Editing a minibinder against a bacterial putative pterin-4-alpha-carbinolamine dehydratase

The starting design was a 94-residue minibinder that laid its beta strands against a helix and nearby loops of its target, a bacterial putative pterin-4-alpha-carbinolamine dehydratase.

Target sequence: MELSEKKCISCEGAGSALADEEVEAMLMQIPGWEVSGIRIERTFRLSNFVEAMKLANQIAEIAEQENHHPDLHISWGKVRVELSTHSVGGLSENDFIVAAKINKIWDREEHEQAI

Starting design: QRRLSRSDLSFIKIGVRDERGRIIPGSVNDYDFEVEEADDPDVLIVRVRRKETGDEYEVEARRLEPLMYFGRVRIERDGRRVWLLVLVERPESQ

Modelled complex:
Amino acid sequence: MELSEKKCISCEGAGSALADEEVEAMLMQIPGWEVSGIRIERTFRLSNFVEAMKLANQIAEIAEQENHHPDLHISWGKVRVELSTHSVGGLSENDFIVAAKINKIWDREEHEQAI
Amino acid sequence: QRRLSRSDLSFIKIGVRDERGRIIPGSVNDYDFEVEEADDPDVLIVRVRRKETGDEYEVEARRLEPLMYFGRVRIERDGRRVWLLVLVERPESQ
Repeated sequence: MELSEKKCISCEGAGSALADEEVEAMLMQIPGWEVSGIRIERTFRLSNFVEAMKLANQIAEIAEQENHHPDLHISWGKVRVELSTHSVGGLSENDFIVAAKINKIWDREEHEQAI
Repeated sequence: QRRLSRSDLSFIKIGVRDERGRIIPGSVNDYDFEVEEADDPDVLIVRVRRKETGDEYEVEARRLEPLMYFGRVRIERDGRRVWLLVLVERPESQ
């Protein structure tokens, strides 16, 4: 099952962060994302500020649907997205699920823009 | 050892981890590959051939999840030492 088709689950309580090997395998499924400390991140470049806000709102919809929220850094023509799971002090599958759903939106819009 | 067909896999992903630690996914179409079951049921043997260069590699992919196998091997590629990464998922039983 593709990550983008999975649903986030609660990690509260006794959950633990993914081990390094698990993170490496998960990263192969979400091109463009990189590890930065205890987070994964990706920067999306767009044509202007309005397009940056449009992407940010689409990400917000994903985050609310999954009840798992990234940090967003928005500026003219740029959205940087950071994901981590506070309750485990690192990364969980949820971070990768949300990242994959963001990639799916981005990949669809990129193809439409190229036409 | 039993060879697996494309229909025996949900997906296969092949990529490299560069000298800076970044993972650069490759297109599966850049490779010829064969996947076999090893004697160890937690291991798949993945043989890949890079179409551009003809270079061949063998990777032991070890089970991380019930249906997911991951492996890496140190290789020389384009004059640099990198990690070749392979991720394989098998379908759920019907």

Binder residues L64, F70, L85 and L87 covered the helical face formed by target E21, E24, A25, M28 and Q29. Binder K13 and I23 also rested on this helix, and R17 and R72 formed salt bridges with target E24. Around the edges, binder E65 lay near target E22, binder R22 and P25 met target E34 and P31, and binder E89 hydrogen-bonded to the backbone of target M1.

All structures and binding effects described here were computed, and none was tested by experiment. Each round began from the working design, the best so far, and edits were carried forward only when they improved on it.

Round 1. Following F70L, the complex was predicted to be about equally stable. On binder strand 7, phenylalanine had covered target E21, E24, A25 and M28, whereas leucine reached only E24. The ring's broader coverage apparently added little in this setting, and F70 stayed.

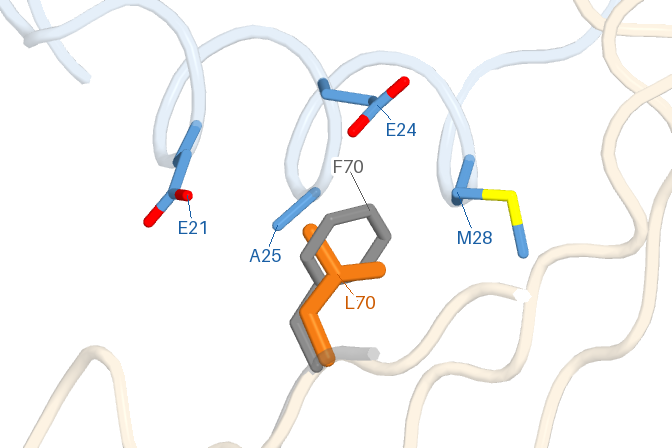
F70L beside target E21, E24, A25 and M28, with the old side chain gray, the new one orange and target residues blue. Only one of the repeated predictions is pictured each time, with dashes for its possible hydrogen bonds; the description keeps to bonds found in a majority of the models.

Round 2. When L85I+E89D was made, binding was likely to be poorer. On strand 8, isoleucine kept target M28 but lost E24, and binder F70 and L87 both lost contact with target M28. Aspartate preserved the hydrogen bond to target M1. Isoleucine's branching near the backbone may have disturbed the packing, although the edits were not separated.

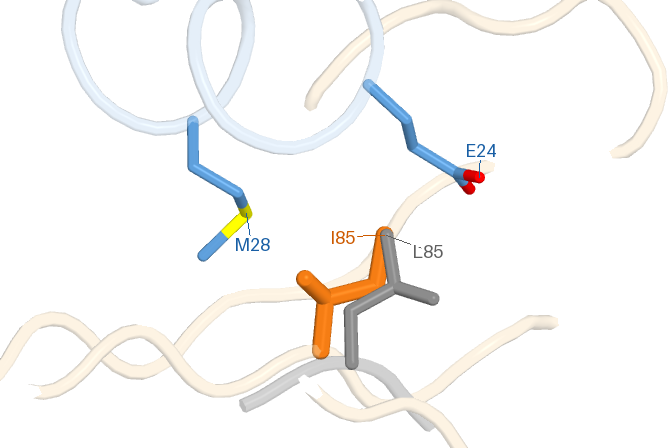
L85I beside target E24 and M28.

Round 3. With E65R+S93P in place, the binder was predicted to outbind the working design. On strand 6, glutamate had held a negative charge near target E22, while arginine formed salt bridges with both target E22 and E93. Binder position 93, in a loop, made no steady contact before or after. Turning repulsion into attraction was the likelier explanation, though proline could have contributed indirectly. Both edits were kept.

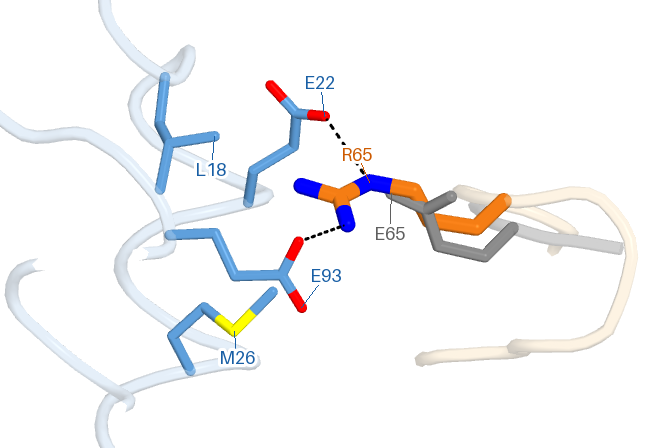
E65R among target L18, E22, M26 and E93.

Round 4. Once R22V+E89W was introduced, the modeled interaction weakened. Valine on strand 3 only grazed target E34, as arginine had in the working design. Tryptophan gave up the hydrogen bond to target M1 and found no lasting replacement, a plausible source of the pair's cost.

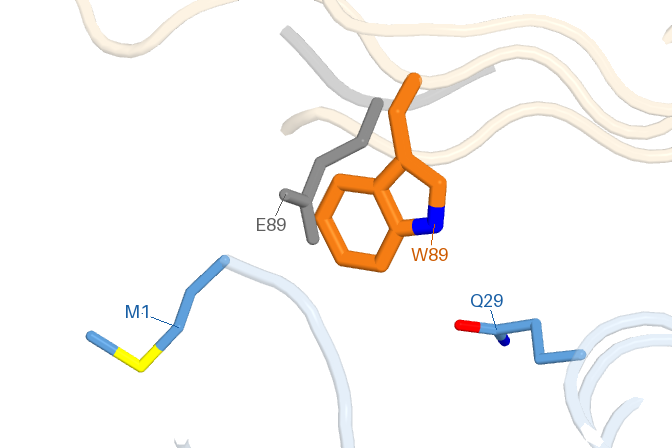
E89W with target M1 and Q29.

Round 5. In predicted binding, the P25M variant was essentially unchanged. Methionine on strand 3 kept proline's contact with target P31 and added M28, while binder R22 settled against target E34. The extra contacts brought no evident benefit, and proline stayed.

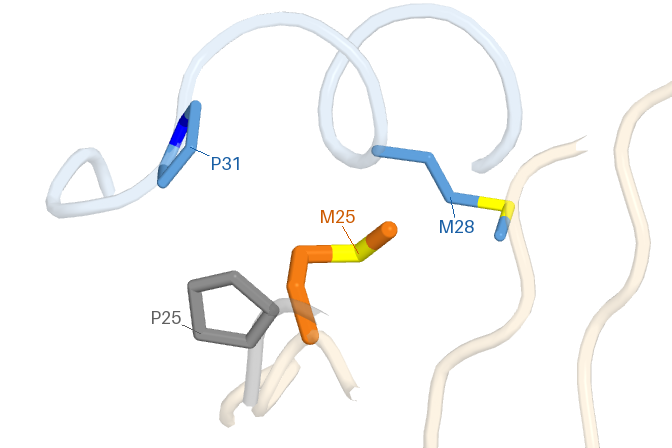
P25M beside target M28 and P31.

Round 6. Following F70L, now made alongside R65 and P93, the complex was predicted to be more stable. Leucine released target A25 and M28 but this time held both E21 and E24. Binder R22, I23 and P25 gained packing against target E34, E24 and M28, respectively, suggesting that the smaller side chain let strand 3 sit closer. The value of the edit thus depended on the surrounding sequence. L70 joined the working design.

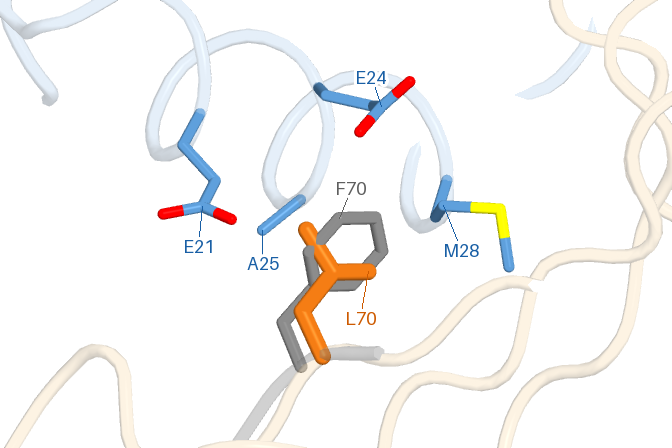
F70L against target E21, E24, A25 and M28.

Round 7. When R65K was made, binding was expected to be poorer. Lysine lost the salt bridges to target E22 and E93 and merely brushed E22 and M26. Because the charge was unchanged, arginine's reach and broad, hydrogen-bonding guanidinium group probably made the difference.

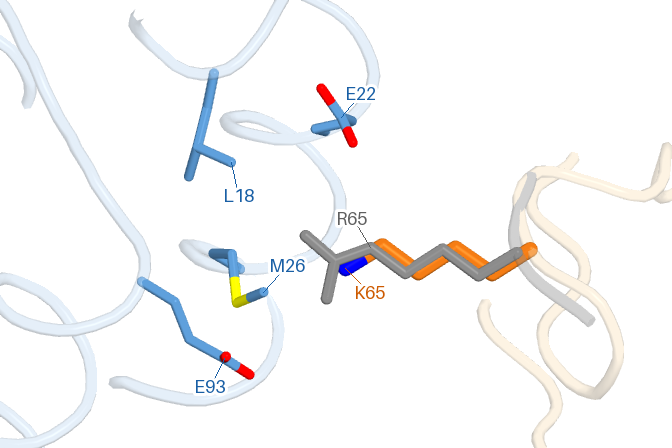
R65K among target L18, E22, M26 and E93.

Round 8. With G15R+L64H in place, the binder was predicted to fall far short of the working design. Arginine on strand 2 lay against target M28, which glycine had scarcely reached. On strand 6, histidine traded leucine's packing against target E21 and E22 for glancing contact with E22 and A25. Binder I23, P25 and L70 also lost contacts. Added bulk at position 15, greater polarity at 64, or both may have unseated the sheet.

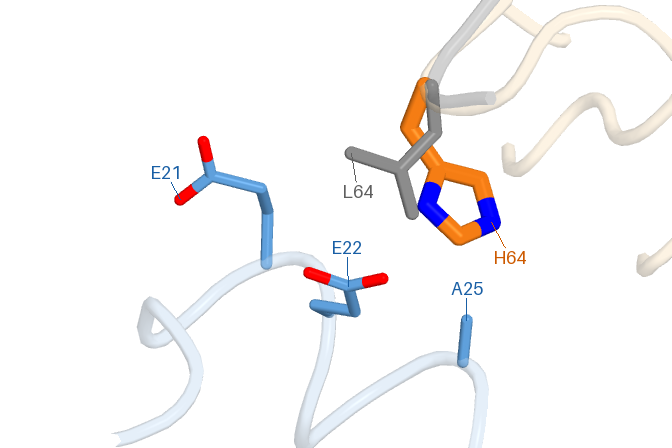
L64H beside target E21, E22 and A25.

Round 9. Once I14R+L85R was introduced, the computed interaction weakened sharply, and the binder could no longer be placed reliably. Binder L85 had covered target E24 and M28, while I14 on strand 2 had only skimmed that methionine. Two new charges at nonpolar positions could have disrupted either the interface or the binder's own fold.

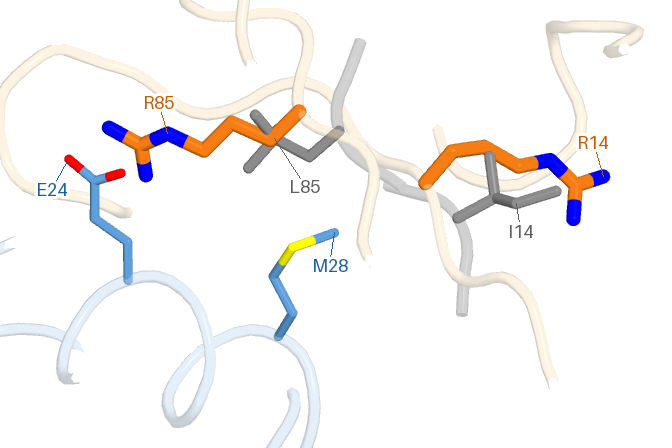
I14R+L85R with target E24 and M28.

Round 10. In predicted binding, the L70A variant was impaired. Alanine lost target E21 and E24 and hardly reached A25, while binder P25 and L64 lost their packing against target M28 and E22, respectively. Position 70 seemed to suit an intermediate size in this background, with phenylalanine too bulky and alanine too short.

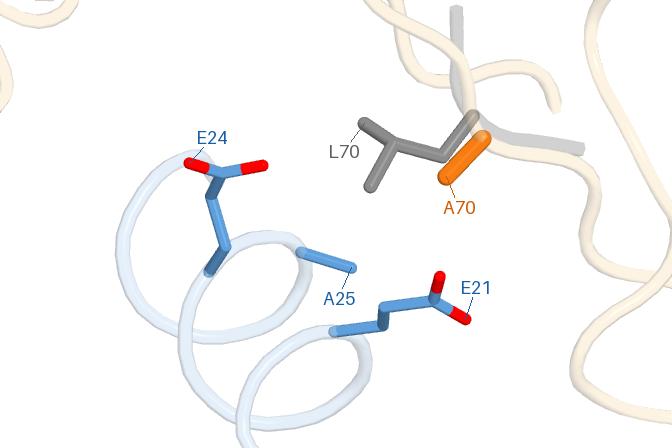
L70A beside target E21, E24 and A25.

Round 11. Following F11D, the modeled complex was less stable. Phenylalanine on strand 2 had lightly touched target M1, E2 and Q29. Aspartate placed a negative charge near target E2, which lost its salt bridge with binder K13, and binder P25 and L64 also lost packing. Repulsion probably made even this marginal position costly.

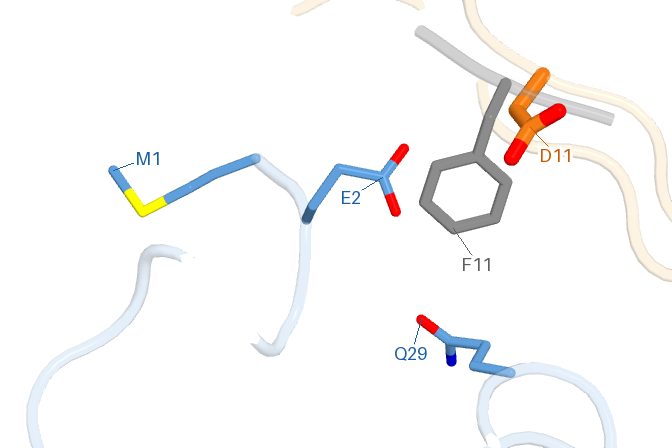
F11D with target M1, E2 and Q29.

Round 12. When I23L+R65K was made, poorer binding was expected. Leucine on strand 3 kept target L27 and M28 but lost E24, and lysine rested against target E22 without either salt bridge. The bridge from binder R72 to target E24 also disappeared, along with packing by binder R22 and P25. Since R65K had been unfavorable alone, the effect of I23L remained uncertain.

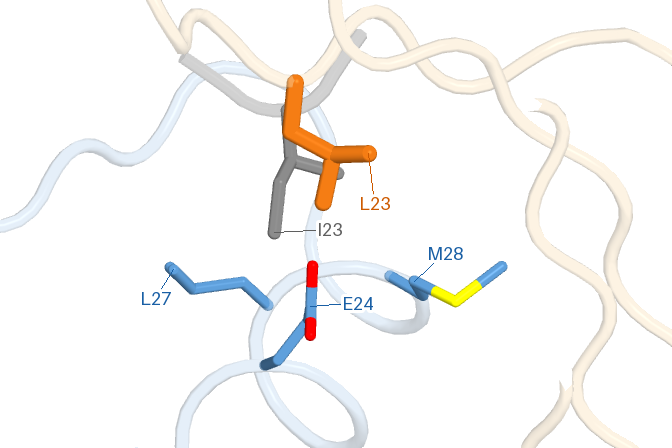
I23L beside target E24, L27 and M28.

Round 13. With F11Y+E89Q in place, the binder underperformed the working design in the prediction. Tyrosine gained a hydrogen bond to target Q29, but glutamine lost the one to target M1, and binder P25 slipped off target M28. Only glutamate and aspartate had held that backbone bond, suggesting that it called for a carboxylate.

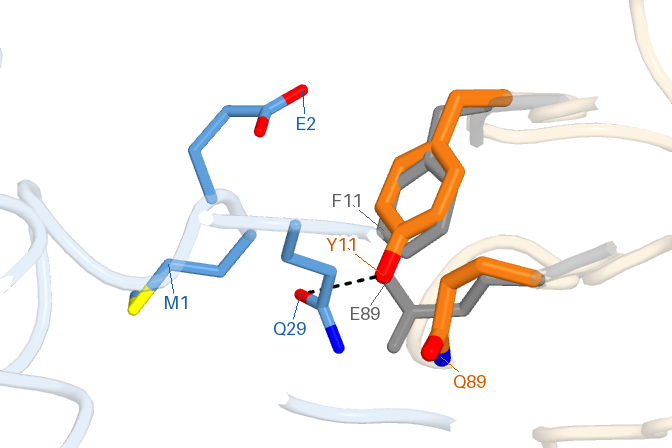
F11Y+E89Q with target M1, E2 and Q29.

Round 14. Once R65A+L70F was introduced, the predicted interaction weakened. Alanine could not reach target E22 or E93. Phenylalanine regained target A25 and M28, and binder R17 added packing against target E24, but binder K13 lost its salt bridge and P25 lost target M28. The result agreed with the earlier single edits at both positions.

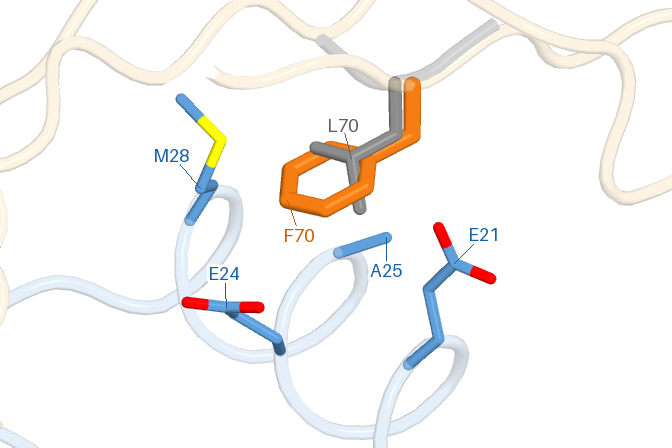
L70F against target E21, E24, A25 and M28.

Round 15. In computed binding, the R65W+L85A variant was impaired. Tryptophan replaced the salt bridges with a hydrogen bond to target E22 and packing across E22, A25 and M26. Alanine retained target M28 but lost E24, and binder I23 and P25 shed contacts. The new aromatic surface apparently could not offset these combined losses.

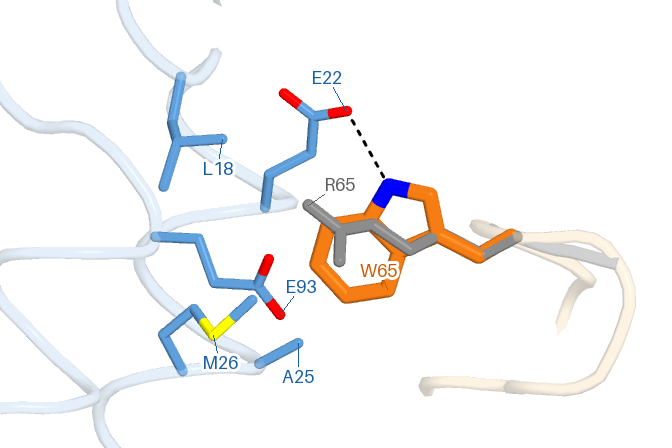
R65W among target L18, E22, A25, M26 and E93.

Round 16. Following R17H+E89K, the complex was predicted to be far less stable, and no dependable binding arrangement emerged. The old contacts offered a possible reason. Histidine on strand 2, shorter and mostly neutral, was a poor substitute in the salt bridge to target E24, while lysine reversed the charge facing the backbone of target M1. Neither edit could be blamed alone.

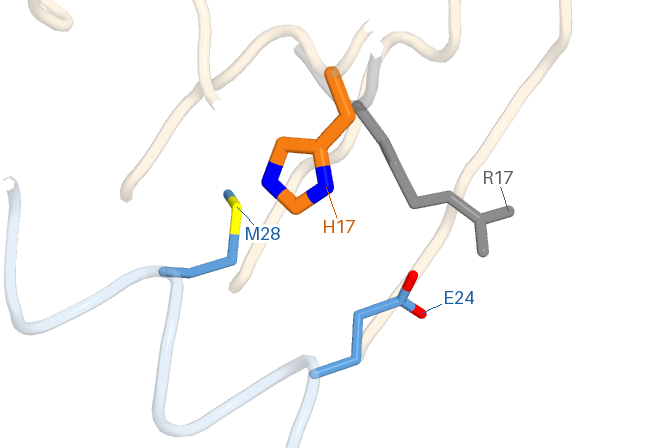
R17H with target E24 and M28, the variant overlaid on the earlier design's pose.

The best design overall came from round 6 and carried E65R+F70L+S93P. It was predicted to bind far better than the starting design, with a confidently modeled interface.

Final design: QRRLSRSDLSFIKIGVRDERGRIIPGSVNDYDFEVEEADDPDVLIVRVRRKETGDEYEVEARRLRPLMYLGRVRIERDGRRVWLLVLVERPEPQ

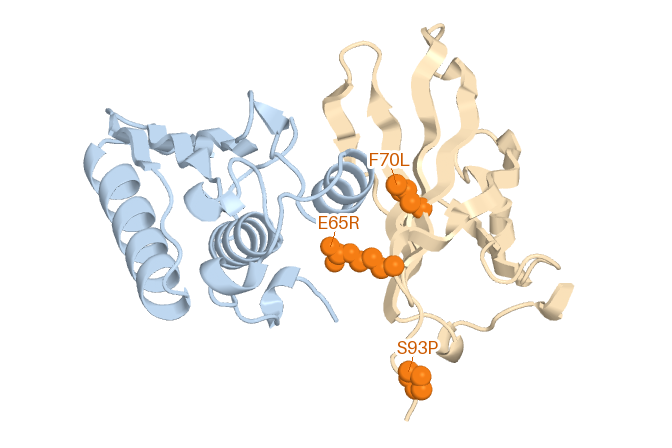
The whole final complex, with the target pale blue, the binder pale orange and side chains that differ from the start as orange spheres.

Against this target, the predictions favored nonpolar packing along the helix bearing M28, bordered by positive charges facing the target's glutamates. Binder I23, P25, L64, L70, L85 and L87 supplied the packing, while binder R65 paired with target E22 and E93, binder R17 and R72 with target E24, and binder K13 with target E2. Binder S10 and an acidic residue at position 89 held the backbone of target M1.

Single edits most directly supported arginine at binder position 65 and leucine at 70, whereas S10, K13, R72 and L87 were never varied. The predictions disfavored lysine at 65, alanine at 70 and acidic side chains beside target glutamates. Paired edits also cautioned, less specifically, against replacing binder R17, L64, L85 or E89 and against arginine at 14 or 15.